Student: How can a binder cover a mostly helical surface where oily side chains lie among glutamines and charged groups? The target is succinate dehydrogenase assembly factor 2, mitochondrial, from Trichuris, and the binder is a nanobody.

Target: MHSKILSAVPRLVNLTSWRSCAQFTIPTRKAVPKDETLEVKRARLLYQSKKRGILENGILLGNFFSAYGSQLSPDQLATYDDLVNGGYPEWDLYYWICGLRPVPEEIKSDVLQMITVFVQGFRKKM

Starting nanobody: QVQLVETGGGLVQPGGSLRLSCTASGFTSTILFATWYRQAPGKQRELVAVILVDIDLANYTDSVRGRFTISRDNTKNMVYLQMNSLKPEDTAVYYCNVKGVSSWGQGTQVTVSS

Computed backbone of the complex, before any changes:
């Protein structure tokens, strides 16, 4: 069954002139499979957590999801999915999960608080 | 079937203290994290505190940092929220979640009033 997930993306991707003037300031959500089970979603998110645009995020998010991903609720998995697949610049994501920059209000969540304290503990072990 | 029971709420004067308890049962796996949320009348539910159990580290929303402490009794499957220096704006129903389950307990009412 083919998915039309792209039609669910906000109209932000259709602002051609605004988009072409600069780097995107509003991230574009990555499409997700329509028929995904919770088990498949956890496997996908583990892979995507490990395969980041910068090595640091792959280590931090990969280790976080390996440790806690199995007990995240469906709503928390959706929140995590939005975070890691929201199209945010990888360095912004890094500074947020490390607690080095203020988190934008629209991104605040219990999941991000969990990631931040995990990263704090993870870096102390090193 | 997971069951969450919050207790320890009550009426207290500003500057007072309360200790909330969360009992979780019906699990077959180790609890990896626990959270406290609160919901004031007419407001959205908000995060109060989170603890990652295996590394014993906690984080708090800014409005309670330094006043509230989340903790866990490793032997009793219990999660606590020690609330000190209570303020009227802390008035809310408090809910725990110990596994990120999608259902909620009844909560426990905390009222801070002069």
């Amino acid at each position: 069954m083919h998915s039309k997930i792209l039609s669910a993306v906000p109209r932000l991707v259709n602002l051609t002139s605004w988009r072409s003037c600069a780097q995107f300031t509003i991230p574009t959500r990555k499409a997700v499979p329509k028929d995904e089970t919770l088990e498949v979603k956890r496997a996908r998110l583990l892979y995507q957590s490990k395969k980041r645009g910068i090595l640091e995020n792959g280590i931090l998010l990969g280790n976080f999801f390996s440790a806690y991903g199995s007990q995240l609720s469906p709503d928390q998995l959706a929140t995590y999915d939005d975070l890691v697949n929201g199209g945010y610049p990888e360095w912004d994501l890094y500074y947020w999960i490390c607690g080095l920059r203020p988190v934008p209000e629209e991104i605040k969540s219990d999941v991000l608080q969990m990631i931040t304290v995990f990263v704090q503990g993870f870096r102390k072990k090193m | 079937q997971v069951q969450l029971v919050e207790t320890g709420g009550g009426l207290v004067q500003p500057g007072g203290s309360l200790r909330l308890s969360c009992t979780a049962s019906g699990f077959t796996s180790t609890i990896l994290f626990a959270t406290w949320y609160r919901q004031a009348p007419g407001k959205q539910r908000e995060l109060v505190a989170v603890i990652l159990v295996d590394i014993d580290l906690a984080n708090y929303t800014d409005s309670v940092r330094g006043r509230f402490t989340i903790s866990r009794d490793n032997t009793k499957n219990m999660v606590y929220l020690q609330m000190n220096s209570l303020k009227p704006e802390d008035t809310a129903v408090y809910y725990c979640n110990v596994k990120g389950v999608s259902s909620w307990g009844q909560g426990t009412q905390v009222t801070v009033s002069s």

Tutor: It has to bury the oily parts while leaving polar groups a partner or access to water. All structures and binding effects here come from computer prediction, not laboratory measurement. Numbering is sequential along each chain, without an antibody scheme.

Student: The first round changes binder Leu52 to Trp and Lys99 to Ser. Is that worth synthesizing for tighter binding?

Tutor: No, it is predicted to bind far worse than the parent, our best design so far. Leu52 in CDR2 nestles among target Tyr68, Met114, Val117 and Phe118, while Lys99 in CDR3 rests on target Gln71. Tryptophan may be too bulky, but the variant has no reliable placement to inspect.

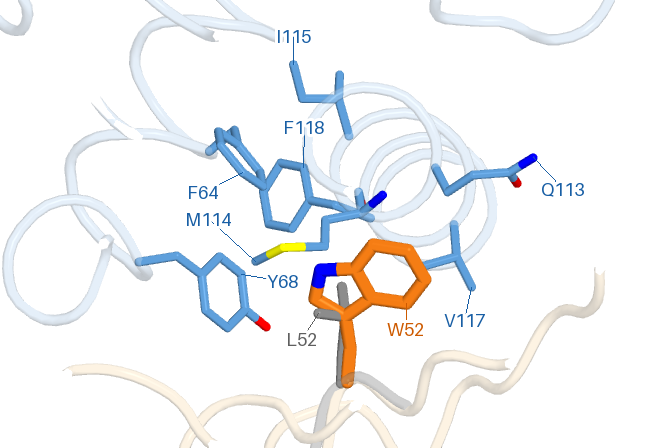
Leu52 to Trp overlaid on the parent's pose near target Tyr68 and Phe118, with the old side chain gray, the new orange and target residues blue. Only one of the repeated predictions is pictured each time, with dashes for its possible hydrogen bonds; the text goes by what most predictions agree on, which may be fewer bonds.

Student: Where does Ile31 to Ser with Leu32 to Phe and Gly100 to Ser stand?

Tutor: Far behind the parent in the prediction, with no dependable complex. Leu32 in CDR1 lies against target Tyr68 and Gln71, and its backbone hydrogen-bonds to the latter. Ile31 and Gly100 only graze the target. Larger residues at 32 and 100 might crowd that glutamine.

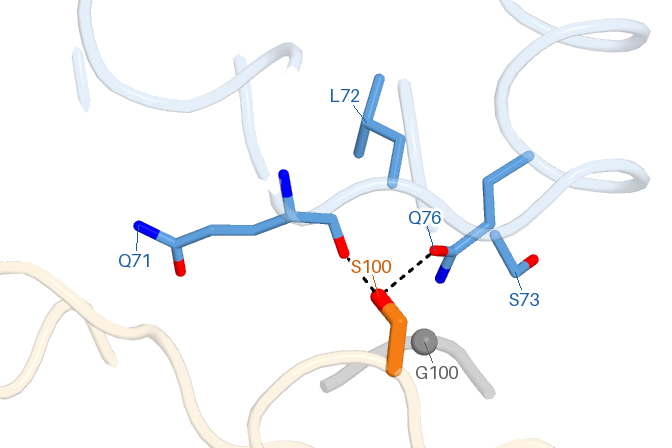
Gly100 to Ser beside target Gln71, Ser73 and Gln76.

Student: Does Thr30 to Leu with Asp54 to Arg enhance affinity?

Tutor: No, predicted affinity is greatly diminished, and the binding mode becomes uncertain. The parent's Thr30 bonds to target Gln71 through its backbone, which leucine could also do. Asp54 touches and hydrogen-bonds to target Tyr68, so replacing that short acceptor with a long cation seems the likelier problem.

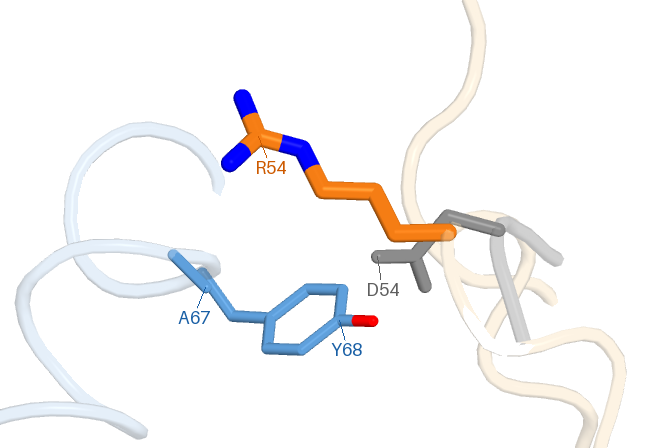
Asp54 to Arg near target Ala67 and Tyr68.

Student: How do Ser29 to Gly and Asn59 to Ser affect recognition?

Tutor: Predicted recognition improves, and this becomes the parent. Ser59 keeps the hydrogen bond to target Gln113 and now packs against it too. Gly29 gives up a faint contact with target Gln71, while binder Gly100 gains a bond to that residue, backbone to backbone. The shorter serine may fit more closely, though either change could be responsible.

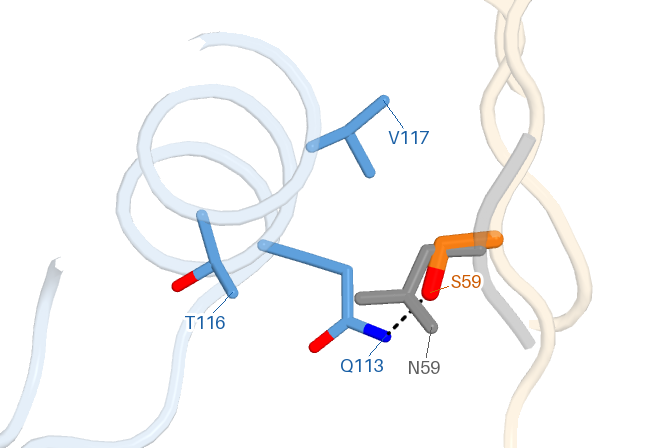
Asn59 to Ser beside target Gln113 and Val117.

Student: What follows from returning Ser59 to Asn while changing Gly100 to Ser?

Tutor: Decline, as computed. Asn59 still bonds to target Gln113 but leans on target Val117 instead. Ser100 touches target Gln71 and Ser73 without glycine's backbone hydrogen bonds to them. Glycine may allow a loop shape that serine resists.

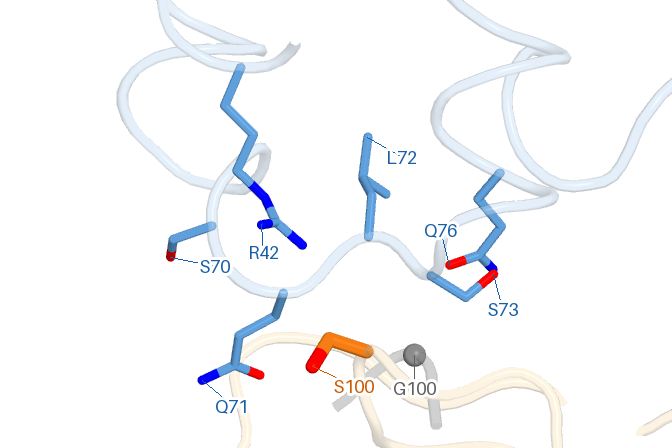
Gly100 to Ser near target Gln71, Leu72 and Ser73.

Student: Would Leu32 to Val with Val50 to Pro be a step backward?

Tutor: Yes, modelled binding worsens sharply, leaving no convincing arrangement. Valine may not reach target Tyr68 and Gln71 as Leu32 does. Val50 touches target Met114, and proline, lacking a backbone NH, could distort the binder's strand there.

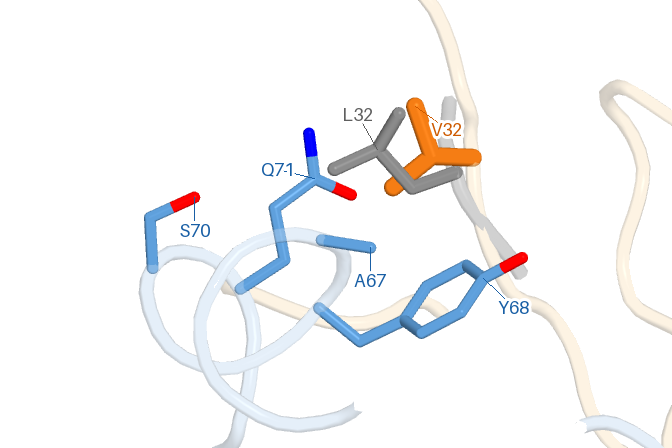
Leu32 to Val superimposed on the parent's pose by target Tyr68 and Gln71.

Student: Is a variant with Phe33 to Pro, Ser59 to Ile and Lys99 to Pro worth making?

Tutor: No, it is expected to bind much worse, and its position is unresolved. It loses the ring that contacts target Gln71, Leu72, Gln76 and Met114, and the hydroxyl beside target Gln113. The prolines may also bend the loops facing target Gln71.

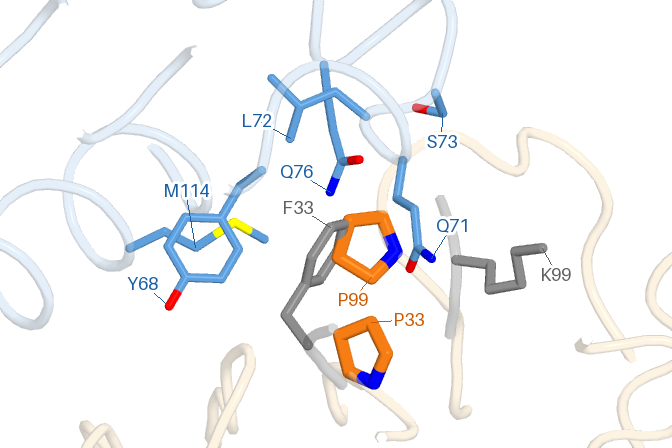
Phe33 to Pro and Lys99 to Pro overlaid on the parent's pose near target Gln71 and Met114.

Student: Where do Ile31 to Ala, Leu52 to Tyr and Ser59 to Met leave the design?

Tutor: Behind the parent, by prediction. Position 31 stays marginal. Tyr52 reaches target Phe64 and bonds to the backbone of target Met114, but loses leucine's packing on Met114 and Val117. Met59 trades the bond to target Gln113 for contact with Val117 and Gln120, and binder Leu47 leaves target Asp110. The new contacts apparently do not repay those losses.

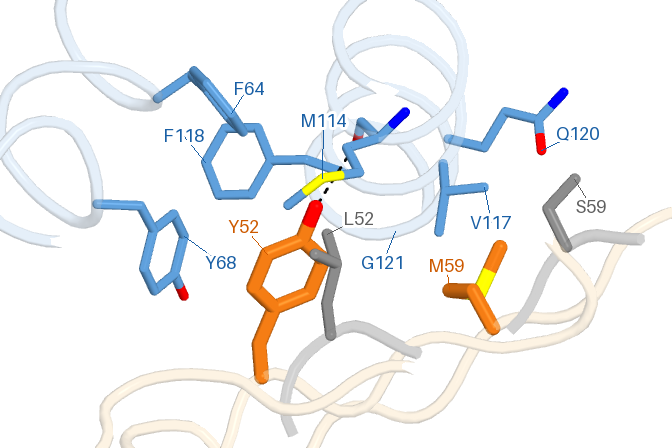
Leu52 to Tyr and Ser59 to Met among target Phe64, Met114, Val117 and Gln120.

Student: Is affinity enhanced by Leu32 to Ile with Val50 to Phe?

Tutor: No, computed affinity falls steeply, with no trustworthy fit. Both changes stay hydrophobic, which points to shape. Isoleucine branches nearer the backbone beside target Tyr68 and Gln71, and phenylalanine may overfill the space by target Met114.

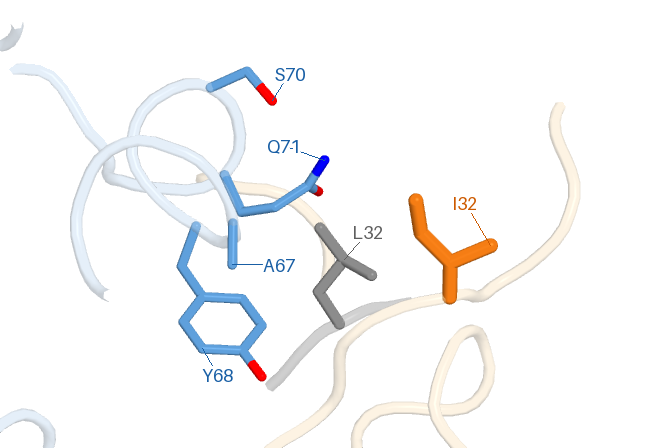
Leu32 to Ile beside target Tyr68 and Gln71.

Student: What happens to recognition with Phe33 to Tyr and Asp54 to Ala?

Tutor: It suffers badly in the prediction, and no clear complex emerges. Tyrosine brings a hydroxyl into partly oily surroundings near target Leu72 and Met114, while alanine cannot keep aspartate's hydrogen bond to target Tyr68. Either could contribute.

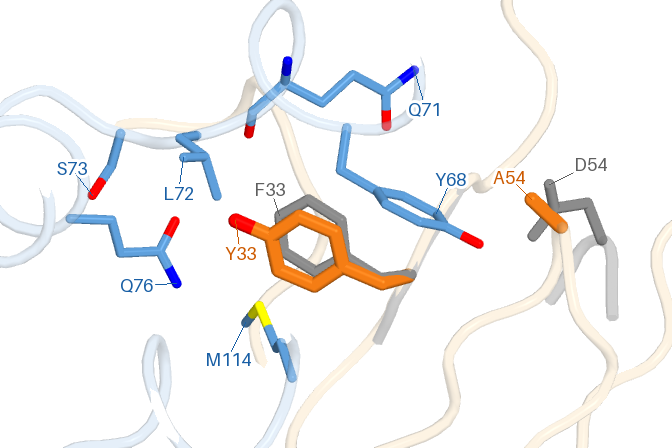
Phe33 to Tyr and Asp54 to Ala placed on the parent's pose near target Tyr68, Leu72 and Met114.

Student: Give me a verdict on Leu52 to Met with Ala58 to Ile.

Tutor: Decline, predicted to be large, with the docking left uncertain. Flexible methionine may fill the patch around target Met114 and Phe118 less snugly than leucine. Ala58 only brushes target Val117, but isoleucine there could crowd it or disturb CDR2.

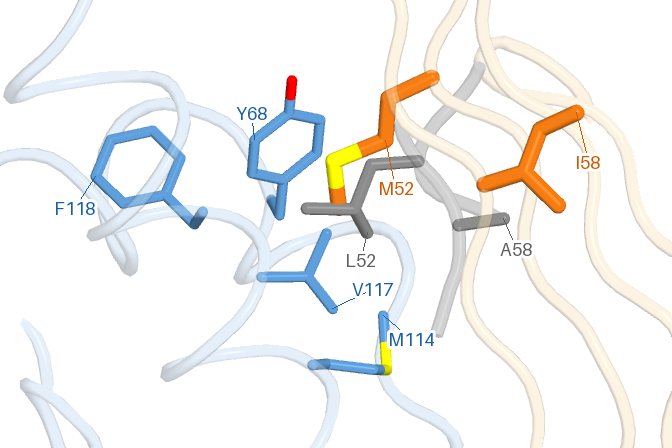
Leu52 to Met and Ala58 to Ile near target Met114, Val117 and Phe118.

Student: Would Phe33 to Val with Asp54 to Phe set the binder back?

Tutor: Yes, a long way in predicted binding, and it finds no settled position. Valine probably cannot span from target Gln71 to Met114 as the ring does, and phenylalanine at 54 has no side-chain acceptor for target Tyr68.

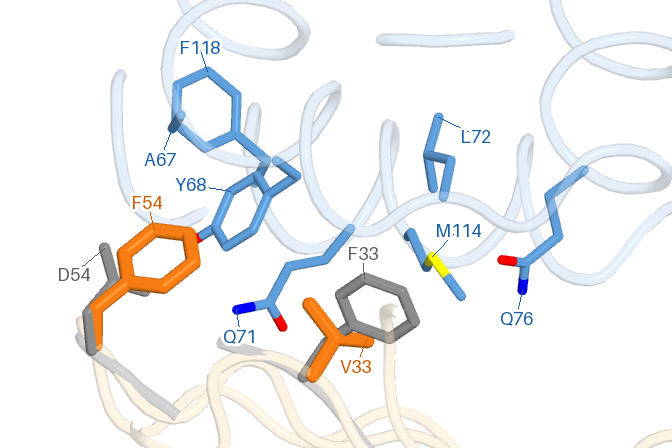
Phe33 to Val and Asp54 to Phe overlaid on the parent's pose by target Tyr68, Gln71 and Met114.

Student: Does Leu32 to Ile with Phe33 to Tyr merit synthesis?

Tutor: No, weaker binding is expected. Tyr33 hydrogen-bonds to target Gln76 and the Gln71 backbone, but leaves target Leu72. Binder positions 30, 32 and 100 lose their backbone bonds to target Gln71, and Asp54 stops packing against target Tyr68. Both changes appear in earlier rounds that fare worse, suggesting that their partners there, Val50 to Phe and Asp54 to Ala, do harm of their own.

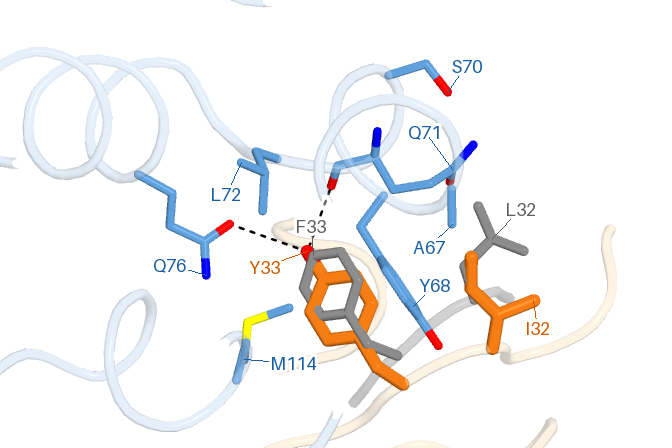
Leu32 to Ile and Phe33 to Tyr beside target Tyr68, Gln71 and Gln76.

Student: Where does Ala58 to Ser with Lys99 to Asn and Val101 to Thr stand?

Tutor: Ahead in predicted binding, so it becomes the parent. Ser58 still only skims target Val117, Asn99 retains little of lysine's contact with target Gln71, and Thr101 loses a faint touch on target Ser73. The backbone bonds from binder Thr30, Leu32 and Gly100 to target Gln71 also disappear. The contacts do not explain this gain, though small polar residues may suit the interface's edge.

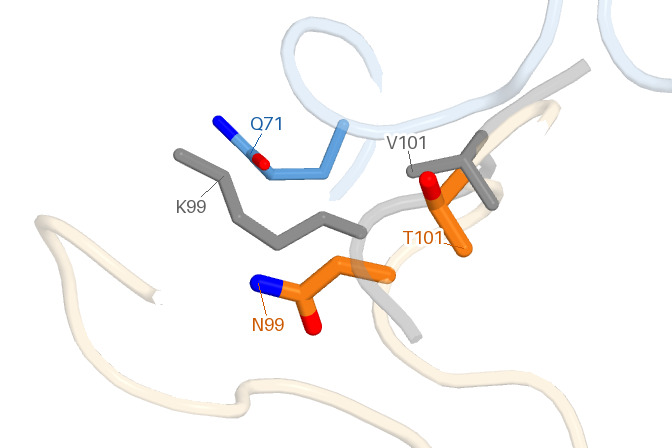
Lys99 to Asn and Val101 to Thr with target Gln71.

Student: Do Leu32 to Asp and Leu57 to Met raise affinity?

Tutor: No, modelled affinity is much diminished, without a credible bound structure. Aspartate puts a charge where leucine covers target Tyr68 and Gln71, and stripping its water is probably costly. Methionine may also disturb Leu57's contact with target Val117.

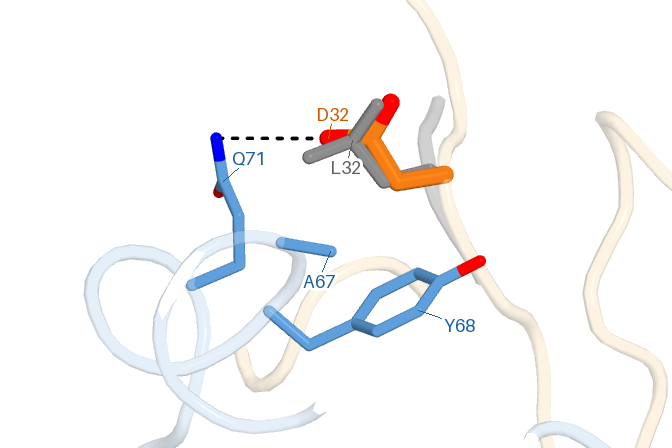
Leu32 to Asp near target Ala67, Tyr68 and Gln71.

Student: How does recognition respond to Leu52 to Trp with Asp54 to Gly?

Tutor: It is predicted to suffer severely, and the binder cannot be placed with confidence. Tryptophan again may overfill the patch around target Met114 and Phe118, while glycine removes the side chain that bonds to target Tyr68.

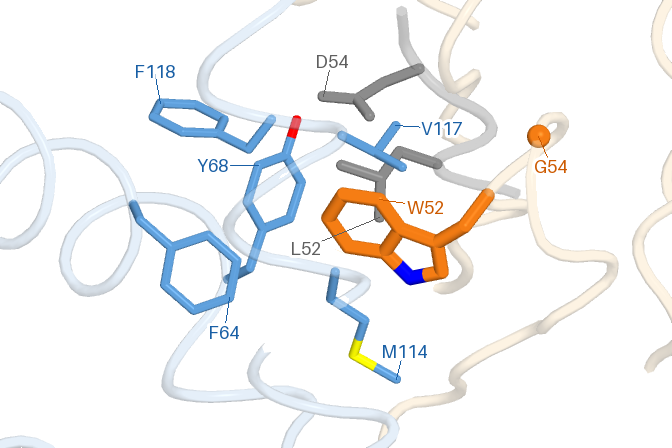
Leu52 to Trp and Asp54 to Gly among target Tyr68, Met114 and Phe118.

Student: Which design is best overall?

Tutor: The one carrying Ser29 to Gly, Ala58 to Ser, Asn59 to Ser, Lys99 to Asn and Val101 to Thr. It is predicted to bind far better than the start, with moderate confidence in its interface.

Final nanobody: QVQLVETGGGLVQPGGSLRLSCTASGFTGTILFATWYRQAPGKQRELVAVILVDIDLSSYTDSVRGRFTISRDNTKNMVYLQMNSLKPEDTAVYYCNVNGTSSWGQGTQVTVSS

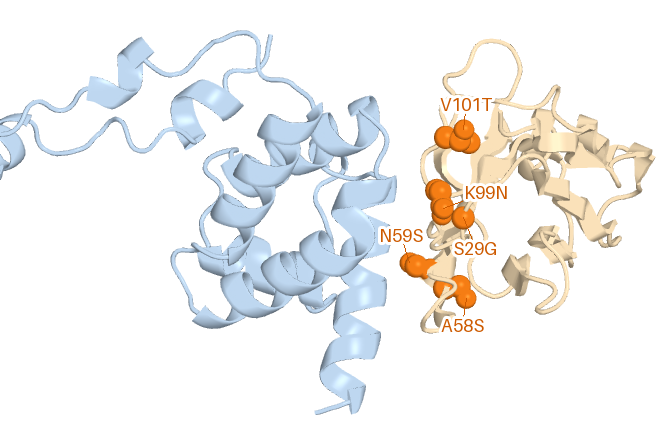
The whole final complex, with the target pale blue, the binder pale orange and side chains that differ from the start as orange spheres.

Student: What does this target want from a binder?

Tutor: The predictions favor a closely fitted hydrophobic centre: Leu32 against target Tyr68 and Gln71, Phe33 against target Gln71, Leu72 and Met114, and Leu52 among target Tyr68, Met114, Val117 and Phe118. Binder Leu47, Val50 and Leu57 extend that packing.

Around it, they favor short polar partners, Asp54 for target Tyr68 and Ser59 for target Gln113. In the unchanged framework, Tyr37 bonds to target Asp110, the Tyr60 backbone bonds to target Gln113, and Asp62 forms a salt bridge with target Lys108.

Since changes come in groups, individual blame remains an inference. Still, the predictions argue against added bulk, altered branching, charge or proline in the centre, and against losing Asp54. They favor keeping that centre and placing small residues at its rim.